# Recognition of a Treponema DUF6985 Domain by a Nanobody

The target is a DUF6985 domain-containing protein from Treponema, and the sequence used here may be only one domain of it. The binder is a nanobody, a single antibody domain that contacts its target mainly through three loops, CDR1, CDR2 and CDR3. Residues are numbered sequentially along each chain, not by an antibody scheme.

Target sequence: MAADFRKTDRRWETKIVLEDWSSFFGNPVEVNVILDKKVETVQDKHLHTFEYLKNNQKQILKSILEKIFSEYKNLQEQYGYDKYDKPEYMPDIDSTEELKDLIDLLRVYILNVEKNNLCYIGFEFACKWDDEHGLGFMTHETKIVEMGDTDSAFCSWIAEEDCKNEG

Starting nanobody sequence: EVQLVESGGGLVQAGGSLRLSCVASGISLGRGRMAWYRQPPGNERDWVATIFLIYIRYADSVKGRFTVSRDNAKNTLYLQMNSLEPEDTATYYCHDHENSIWGQGTLVTVSS

Computed backbone of the complex, before any changes:
């Protein structure tokens, strides 16, 4: 079935069930997919991107988890939790599997910015180590364009800058 | 030594309400992923709701009727169940995902 976007007061939304992500986290992952606020009408590129996400979710998750894992020690140093807080907020981990207990997917964004007829996709997570700023990713295809706070999941200029660099 | 104990189940008429509690001992609940599941008689265990930090997700079948909350000061996870239907009849379990611990369950029977 094609995605069934409906317009709310703010923007076009639908739901997605990410079955491969559900397997990883050990519970159902069903979240809203939210189109860029500038979108007045759902276009083929948005629908195509939604289907791309469904069909490539396993590789996208792998890329996200590997990016977090590669940055994790640096993030531990930056946050600097002491021995009393570290076990709760940012414990040592030995593999990407352990990230299932530290993060949770909140929302997905499909931006209006596209490259090669595929829009950029943003992923907004809650994470144990930063309740205030969260964790966000901008992706295109299966590539991580940026990892940062929640703004990285939806700020269109991040995608616009990536388009320039691929010249 | 580490356990989760559910309570608050019982017999209730359709349209009624119950509040389930899941008290942790031997650990502090923290802010991690915990969930409610239910097992209807003769069926598999079904997911009901998950909490992570302050964020809560619900199965479609219970949205708007059930509410999860967590009180770390009391080391307790709650499930408030309103507008109960006979199809809600099940043994309800809480689950701590990080520690892979299940409670023993509390039976809810909803009569028509």

The site on the target combines strands, helices and loops. The strands supply Glu30, Val31 and Asn32, the stretch from Ile103 to Leu106, and Ala126 and Cys127. The helices add Phe25, Glu88, Tyr89 and the run from Lys100 to Leu102, while loops contribute Gly26 to Val29, Lys128 and Asp131. Nonpolar patches therefore lie close to both acidic and basic groups.

Structures and outcomes alike are computed: each effect comes from how a structure prediction model rates the interface, and no experiment has confirmed any of them. Each round applies one or more replacements to the binder and compares the result with the best design so far, which at first is the starting nanobody.

## Gly32→Pro, Tyr55→Thr and Arg57→Phe

Gly32, in CDR1, makes only a light contact with the target's Lys128. In CDR2, Tyr55 lies against Leu106 and Ala126, while Arg57 hydrogen-bonds to the backbone of Pro28 and forms a salt bridge with Asp104. With all three replaced, the modelled interaction gets much weaker, and the starting design stays in place. The model finds no reliable placement for the variant, so no new contacts can be read. Phenylalanine cannot form arginine's salt bridge, which may contribute, but the three effects cannot be separated.

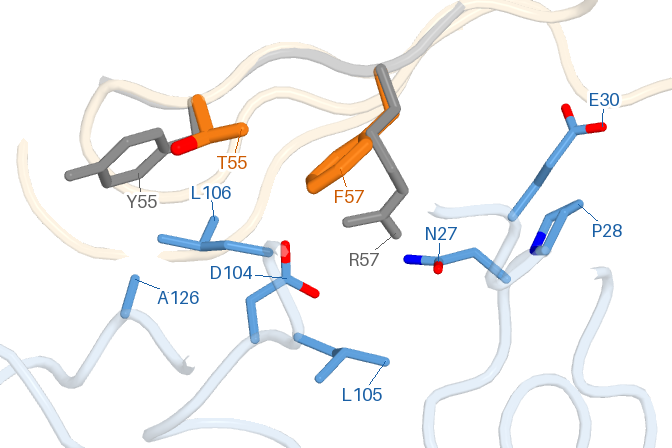
Arg57→Phe and Tyr55→Thr, with the old side chains in gray, the new ones in orange and target residues including Pro28, Asp104, Leu106 and Ala126 in blue, the variant being laid onto the earlier design's pose. The close-ups each come from a single predicted structure, whose polar contacts are dashed; the description keeps to bonds found in a majority of the models.

## Gly32→Val, Arg33→Tyr and His97→Gln

Gly32 changes again, now alongside Arg33 in CDR1 and His97 in CDR3. Arg33 is heavily engaged: it sits against the target's Asn27 and Asp104, pairs with Asp104 in a salt bridge, and hydrogen-bonds to the backbone of Lys100 and Ile103. His97 rests on Gly26. The combination is computed to be strongly unfavorable, and the starting design is kept. Again the predicted pose is too uncertain to give contacts. Tyrosine lacks the positive charge that Arg33 offers Asp104, a plausible part of the loss, though the other two replacements may share in it.

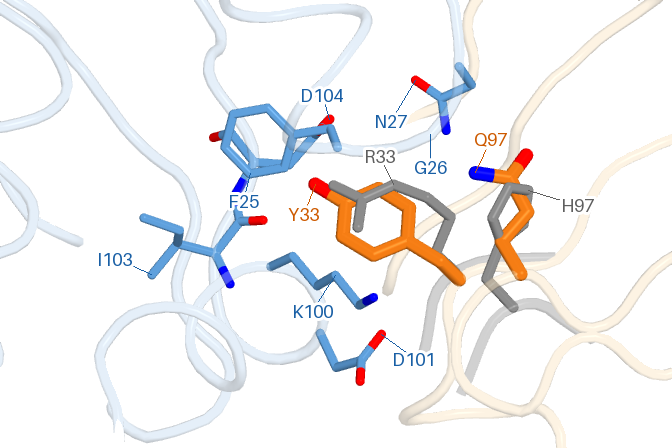
Arg33→Tyr and His97→Gln near the target's Gly26, Asn27, Lys100, Ile103 and Asp104, with the variant laid onto the earlier design's pose.

## Arg57→Lys

This round tests Arg57 alone, exchanging one positive side chain for another. The arginine holds Asp104 by a salt bridge and the backbone of Pro28 by a hydrogen bond. Predicted affinity decreases sharply, and the best design so far is unchanged. Lysine keeps the salt bridge to Asp104 and hydrogen-bonds to the backbone of Leu105, but the link to Pro28 is gone. Positive charge alone therefore seems insufficient here; arginine's larger capacity for hydrogen bonding probably matters too.

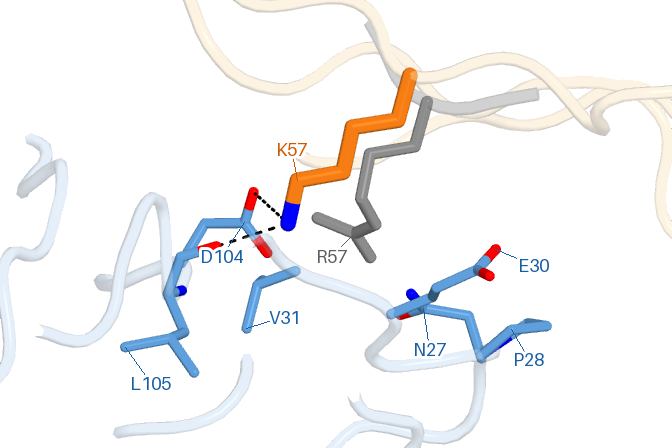
Arg57→Lys beside the target's Pro28, Asp104 and Leu105.

## His97→Ser

His97, in CDR3, lies against the target's Gly26. Serine is much smaller and offers a hydroxyl in place of the ring. The modelled interface improves, and Ser97 is carried forward. The serine itself makes only slight contact, with Phe25 and Asp101. Elsewhere, the binder's Arg31 now sits against Glu88 and its Trp47 against Glu30. The local contacts do not explain the gain; a smaller side chain may simply let the rest of the interface settle better.

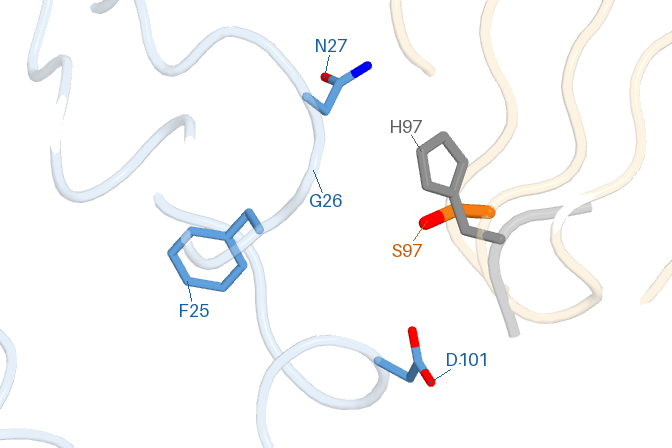
His97→Ser near the target's Phe25, Gly26 and Asp101.

## Arg31→Lys

In the best design so far, Arg31 of CDR1 forms salt bridges with the target's Glu88 and Asp131, hydrogen-bonds to the backbone of Glu88 and Lys128, and lies against Glu88 and Tyr89. Lysine in its place is predicted to impair binding severely, so Arg31 stays. The new side chain keeps Asp131 and Tyr89 but loses its hold on Glu88 and the backbone of Lys128. A likely reason is that lysine, with its single amine, cannot serve as many partners at once.

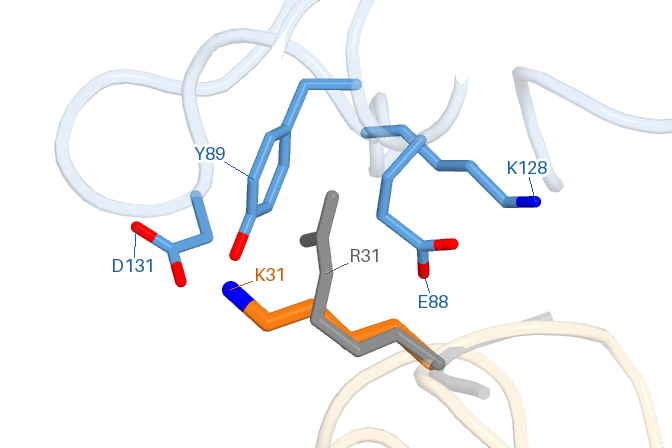
Arg31→Lys among the target's Glu88, Tyr89, Lys128 and Asp131.

## Tyr55→Val

Tyr55, in CDR2, rests on the target's Leu106 and Ala126. Valine is nonpolar but smaller, and has no ring. The modelled interaction becomes far weaker, and Tyr55 is retained. Val55 still meets Leu106 but no longer Ala126. Changes also appear at a distance: Arg31 loses its side-chain links to Glu88 and Arg33 its packing against Asn27, while Trp47, Phe52 and Arg57 each gain a contact. The lost bulk may unsettle the surrounding arrangement, since the gains do not make up for it.

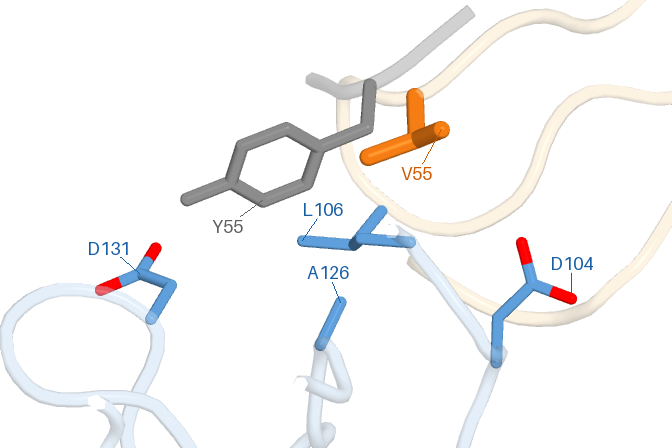
Tyr55→Val beside the target's Leu106 and Ala126.

## Arg31→Ser

Position 31 is tested again, with Arg31 still bridging Glu88 and Asp131 and covering Tyr89. Serine is short and uncharged. The change is computed to be unfavorable, though less so than lysine at the same position, and the best design so far stands. Ser31 hydrogen-bonds to Glu88 through both its backbone and its side chain, but the contacts with Tyr89, Lys128 and Asp131 disappear. Losing that reach probably costs the interface. Charge cannot be the whole story, because lysine keeps it and fares worse.

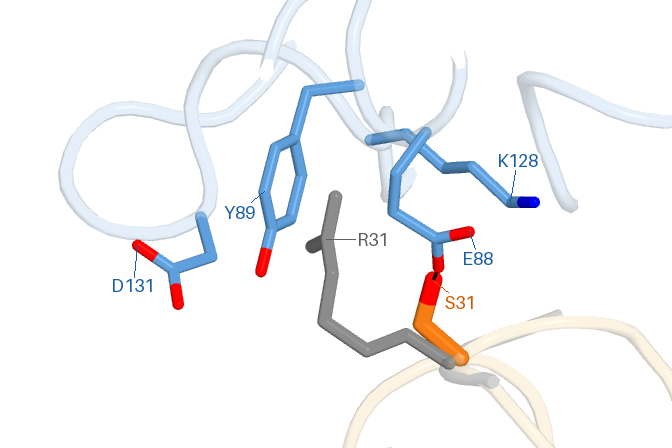
Arg31→Ser near the target's Glu88, Tyr89, Lys128 and Asp131.

## Arg33→Phe, Leu53→Trp and Tyr55→Phe

Arg33 now touches the target's Phe25 as well as Asn27 and Asp104, and keeps its salt bridge and backbone hydrogen bonds. Leu53, in CDR2, lies against Lys128, and Tyr55 against Leu106 and Ala126. Three aromatic side chains replace them. The modelled interface deteriorates badly and nothing is carried forward. No dependable pose emerges. Phenylalanine at 33 gives up the charge facing Asp104, which may weigh heavily, but this round does not isolate it.

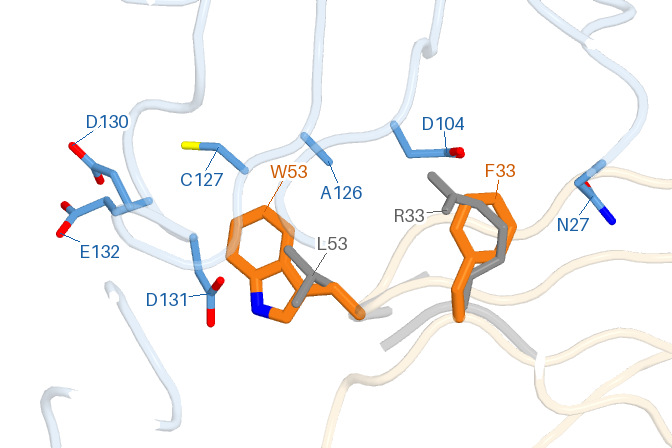
Leu53→Trp and Arg33→Phe near the target's Asn27, Asp104, Cys127 and Asp131, with the variant laid onto the earlier design's pose.

## Arg31→Asp, Leu53→Lys and Tyr55→Val

Here the charge at position 31 is reversed, a positive charge is introduced at 53, and valine returns at 55. The residues replaced are Arg31 with its links to Glu88 and Asp131, Leu53 on Lys128, and Tyr55 on Leu106 and Ala126. Together the replacements are predicted to impair binding greatly, and the best design so far remains. Lys53 does gain a salt bridge with Asp131 and a hydrogen bond to the backbone of Cys127, and Val55 touches Asp104 and Leu106. Asp31, however, now faces Asp131, and repulsion between the two negative charges is a likely contributor.

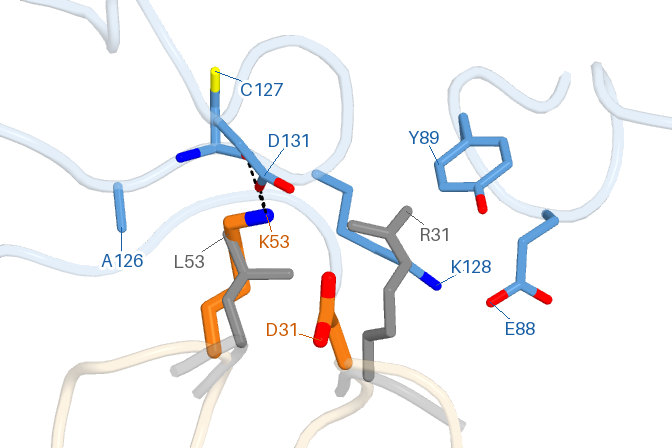
Arg31→Asp and Leu53→Lys around the target's Glu88, Cys127, Lys128 and Asp131.

## Arg31→Lys, Leu53→Gly and Tyr55→Ala

The same three positions change once more: lysine returns at 31, while 53 and 55 are cut back to glycine and alanine. What is given up is Arg31's network around Glu88 and Asp131, Leu53's packing on Lys128, and Tyr55's cover over Leu106 and Ala126. Predicted affinity increases, and all three replacements are carried forward. Lys31 bridges Asp131, lies against Tyr89 and Lys128, and hydrogen-bonds to Glu88 through its backbone. Gly53 has no lasting contact, and Ala55 keeps only Leu106. Meanwhile Phe52 reaches Asp101 and Cys127, and Arg57 the backbone of Leu105. Since lysine at 31 does poorly alone, its companions must matter; perhaps the smaller side chains let Phe52 settle more fully.

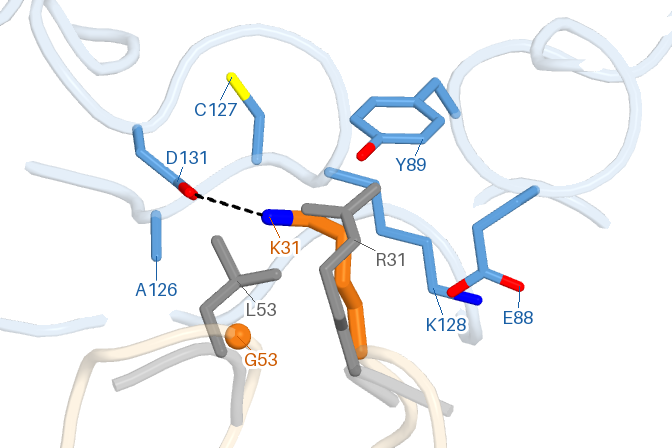
Arg31→Lys and Leu53→Gly near the target's Glu88, Tyr89, Lys128 and Asp131.

## Phe52→Leu

Phe52, in CDR2, now spans the target surface from Asp101 through Asp104 and from Ala126 through Lys128. Leucine is also nonpolar, but smaller and not aromatic. The modelled interaction weakens greatly, and Phe52 stays. Leu52 still meets Ile103, Ala126, Cys127 and Lys128 but loses Asp101, Leu102 and Asp104. Arg33 and Tyr37 of the binder also lose contacts around Asn27. Leucine probably covers too little of this broad patch.

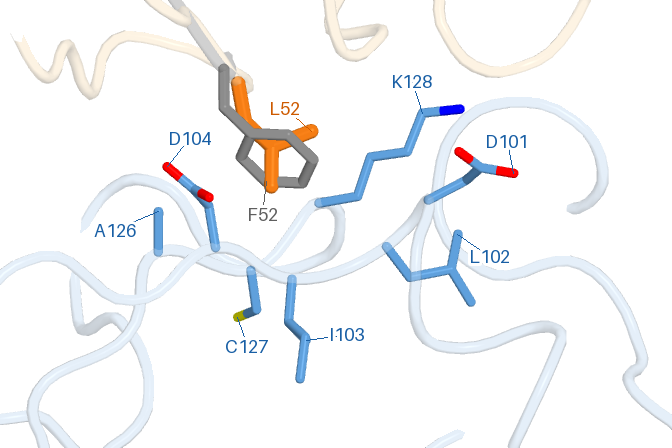
Phe52→Leu over the target's Asp101, Leu102, Ile103, Asp104 and Ala126.

## Thr50→Val, Ser97→Phe and Glu98→Gly

Thr50, in CDR2, hydrogen-bonds to the target's Asn27 and sits against it. In CDR3, Ser97 lightly touches Gly26 and Asn27, while Glu98 pairs with Lys128 despite lying close to the like-charged Asp101. The triple replacement is computed to be highly unfavorable, leaving the best design so far as it was. Phe97 packs against Asn27, but Val50 and Gly98 hold no stable contact. Valine cannot replace threonine's hydrogen bond, nor glycine the salt bridge of Glu98; either loss could contribute.

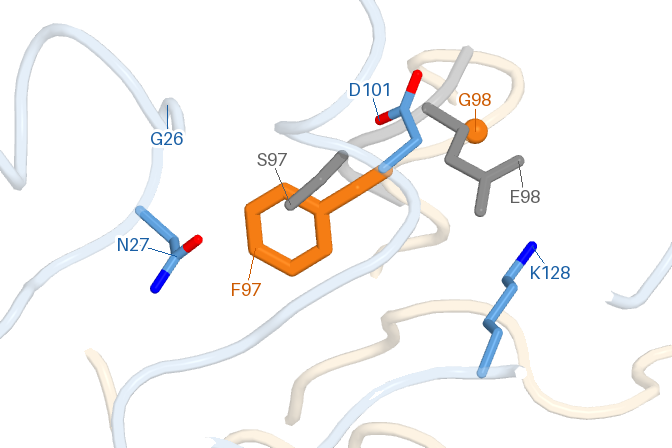
Ser97→Phe and Glu98→Gly near the target's Gly26, Asn27, Asp101 and Lys128.

## Arg33→Lys, Arg57→Lys and Glu98→Gln

Both arginines share the target's Asp104. Arg33 also reaches the backbone of Lys100 and Ile103, and Arg57 the side chain of Asn27 and the backbone of Pro28 and Leu105. Glu98 bridges Lys128. Lysine replaces each arginine, and neutral glutamine the glutamate. Predicted affinity drops steeply, so none of these is kept. The model yields no trustworthy pose. The result agrees with the earlier loss from lysine at 57 alone, but the shares of the other two remain unknown.

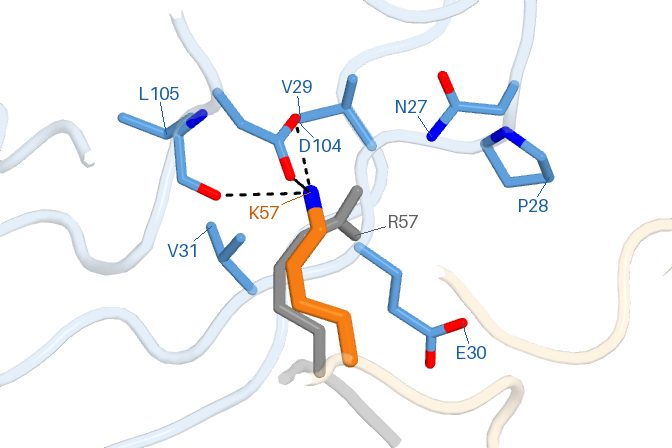
Arg57→Lys beside the target's Asn27, Pro28, Asp104 and Leu105.

## Gly30→Asn

Gly30, in CDR1, makes only marginal contact with the target's Glu88. Asparagine adds a polar side chain there. The modelled interface deteriorates, though less drastically than in many rounds, and Gly30 is kept. Asn30 does form hydrogen bonds with Glu88 and Tyr89, yet the neighbouring Lys31 loses its backbone hydrogen bond to Glu88. The new contacts may come at the expense of a better arrangement of the loop.

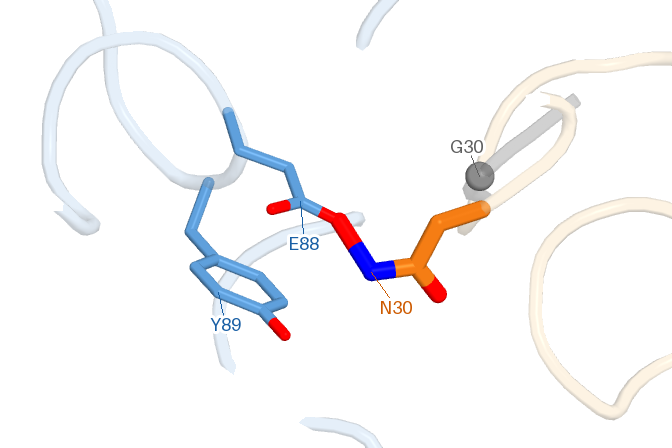
Gly30→Asn beside the target's Glu88 and Tyr89.

## Phe52→His

Phe52 is tested again, with its broad contact from Asp101 to Asp104 and from Ala126 to Lys128. Histidine keeps an aromatic ring but makes it smaller and polar. The replacement is predicted to impair binding severely, and Phe52 remains. No pose is firm enough to show what His52 touches. A polar ring is probably a poor match for the nonpolar part of this surface.

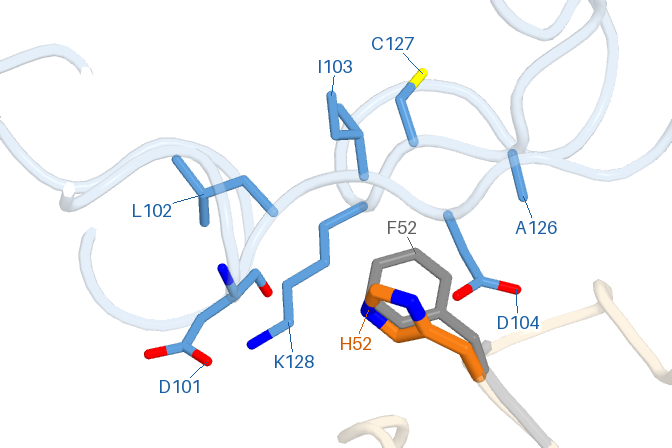
Phe52→His over the target's Leu102, Ile103, Ala126 and Cys127, with the variant laid onto the earlier design's pose.

## Gly30→Tyr, Arg57→Trp and Ser97→Arg

Gly30 and Ser97 each touch the target only lightly, at Glu88 and at Gly26 and Asn27 respectively. Arg57 is far busier, with its salt bridge to Asp104, hydrogen bonds to Asn27, Pro28 and Leu105, and packing on Leu106. Three bulky side chains take their places. The modelled interaction becomes much weaker, and the best design so far is unchanged. The placement is again unreliable. Tryptophan cannot supply arginine's charge to Asp104, a likely factor among three that remain entangled.

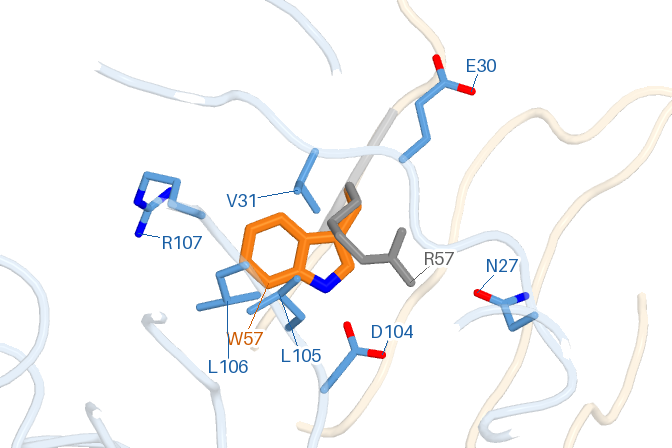
Arg57→Trp near the target's Asn27, Asp104, Leu105 and Leu106, with the variant laid onto the earlier design's pose.

## The best design overall

The best design carries Lys31, Gly53, Ala55 and Ser97, and its modelled interface is much stronger than that of the starting nanobody.

Best nanobody sequence: EVQLVESGGGLVQAGGSLRLSCVASGISLGKGRMAWYRQPPGNERDWVATIFGIAIRYADSVKGRFTVSRDNAKNTLYLQMNSLEPEDTATYYCHDSENSIWGQGTLVTVSS

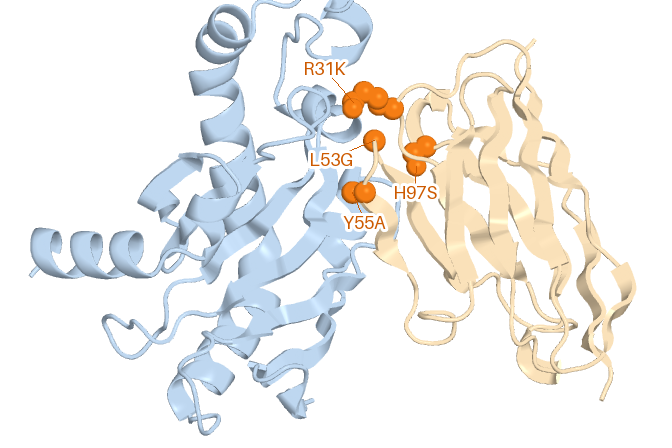
The whole complex, with the target in pale blue, the nanobody in pale orange and the side chains that differ from the start shown as orange spheres.

## What this target wants from a binder

The predictions favor a large, nonpolar aromatic at position 52, set over the target's Leu102, Ile103, Ala126 and Cys127. Leucine and histidine each fail there alone, so neither greasiness nor a ring is enough by itself.

They also favor arginine at 57, where it serves Asp104 and nearby backbone groups; lysine alone is a large loss. Arginine at 33 looks similarly valuable, because every round that replaces it fares far worse, but it is never tested alone. Thr50 and Glu98 have useful polar contacts with Asn27 and Lys128, and the case for keeping them is equally provisional.

Position 31 depends on its surroundings. Arginine is preferred over lysine or serine while Leu53 and Tyr55 are present, yet lysine belongs to the improved combination with Gly53 and Ala55. A negative charge facing Asp131 is best avoided, though aspartate is tried only in company. Likewise, valine at 55 fails alone, while alanine succeeds only as part of that combination.

At the edges, small residues do well. Serine at 97 is favored over histidine, and glycine at 30 over asparagine, even though asparagine makes more contacts. The wider lesson is to protect the aromatic and arginine anchors first, and not to assume that added bulk or an extra hydrogen bond will improve the predicted interface.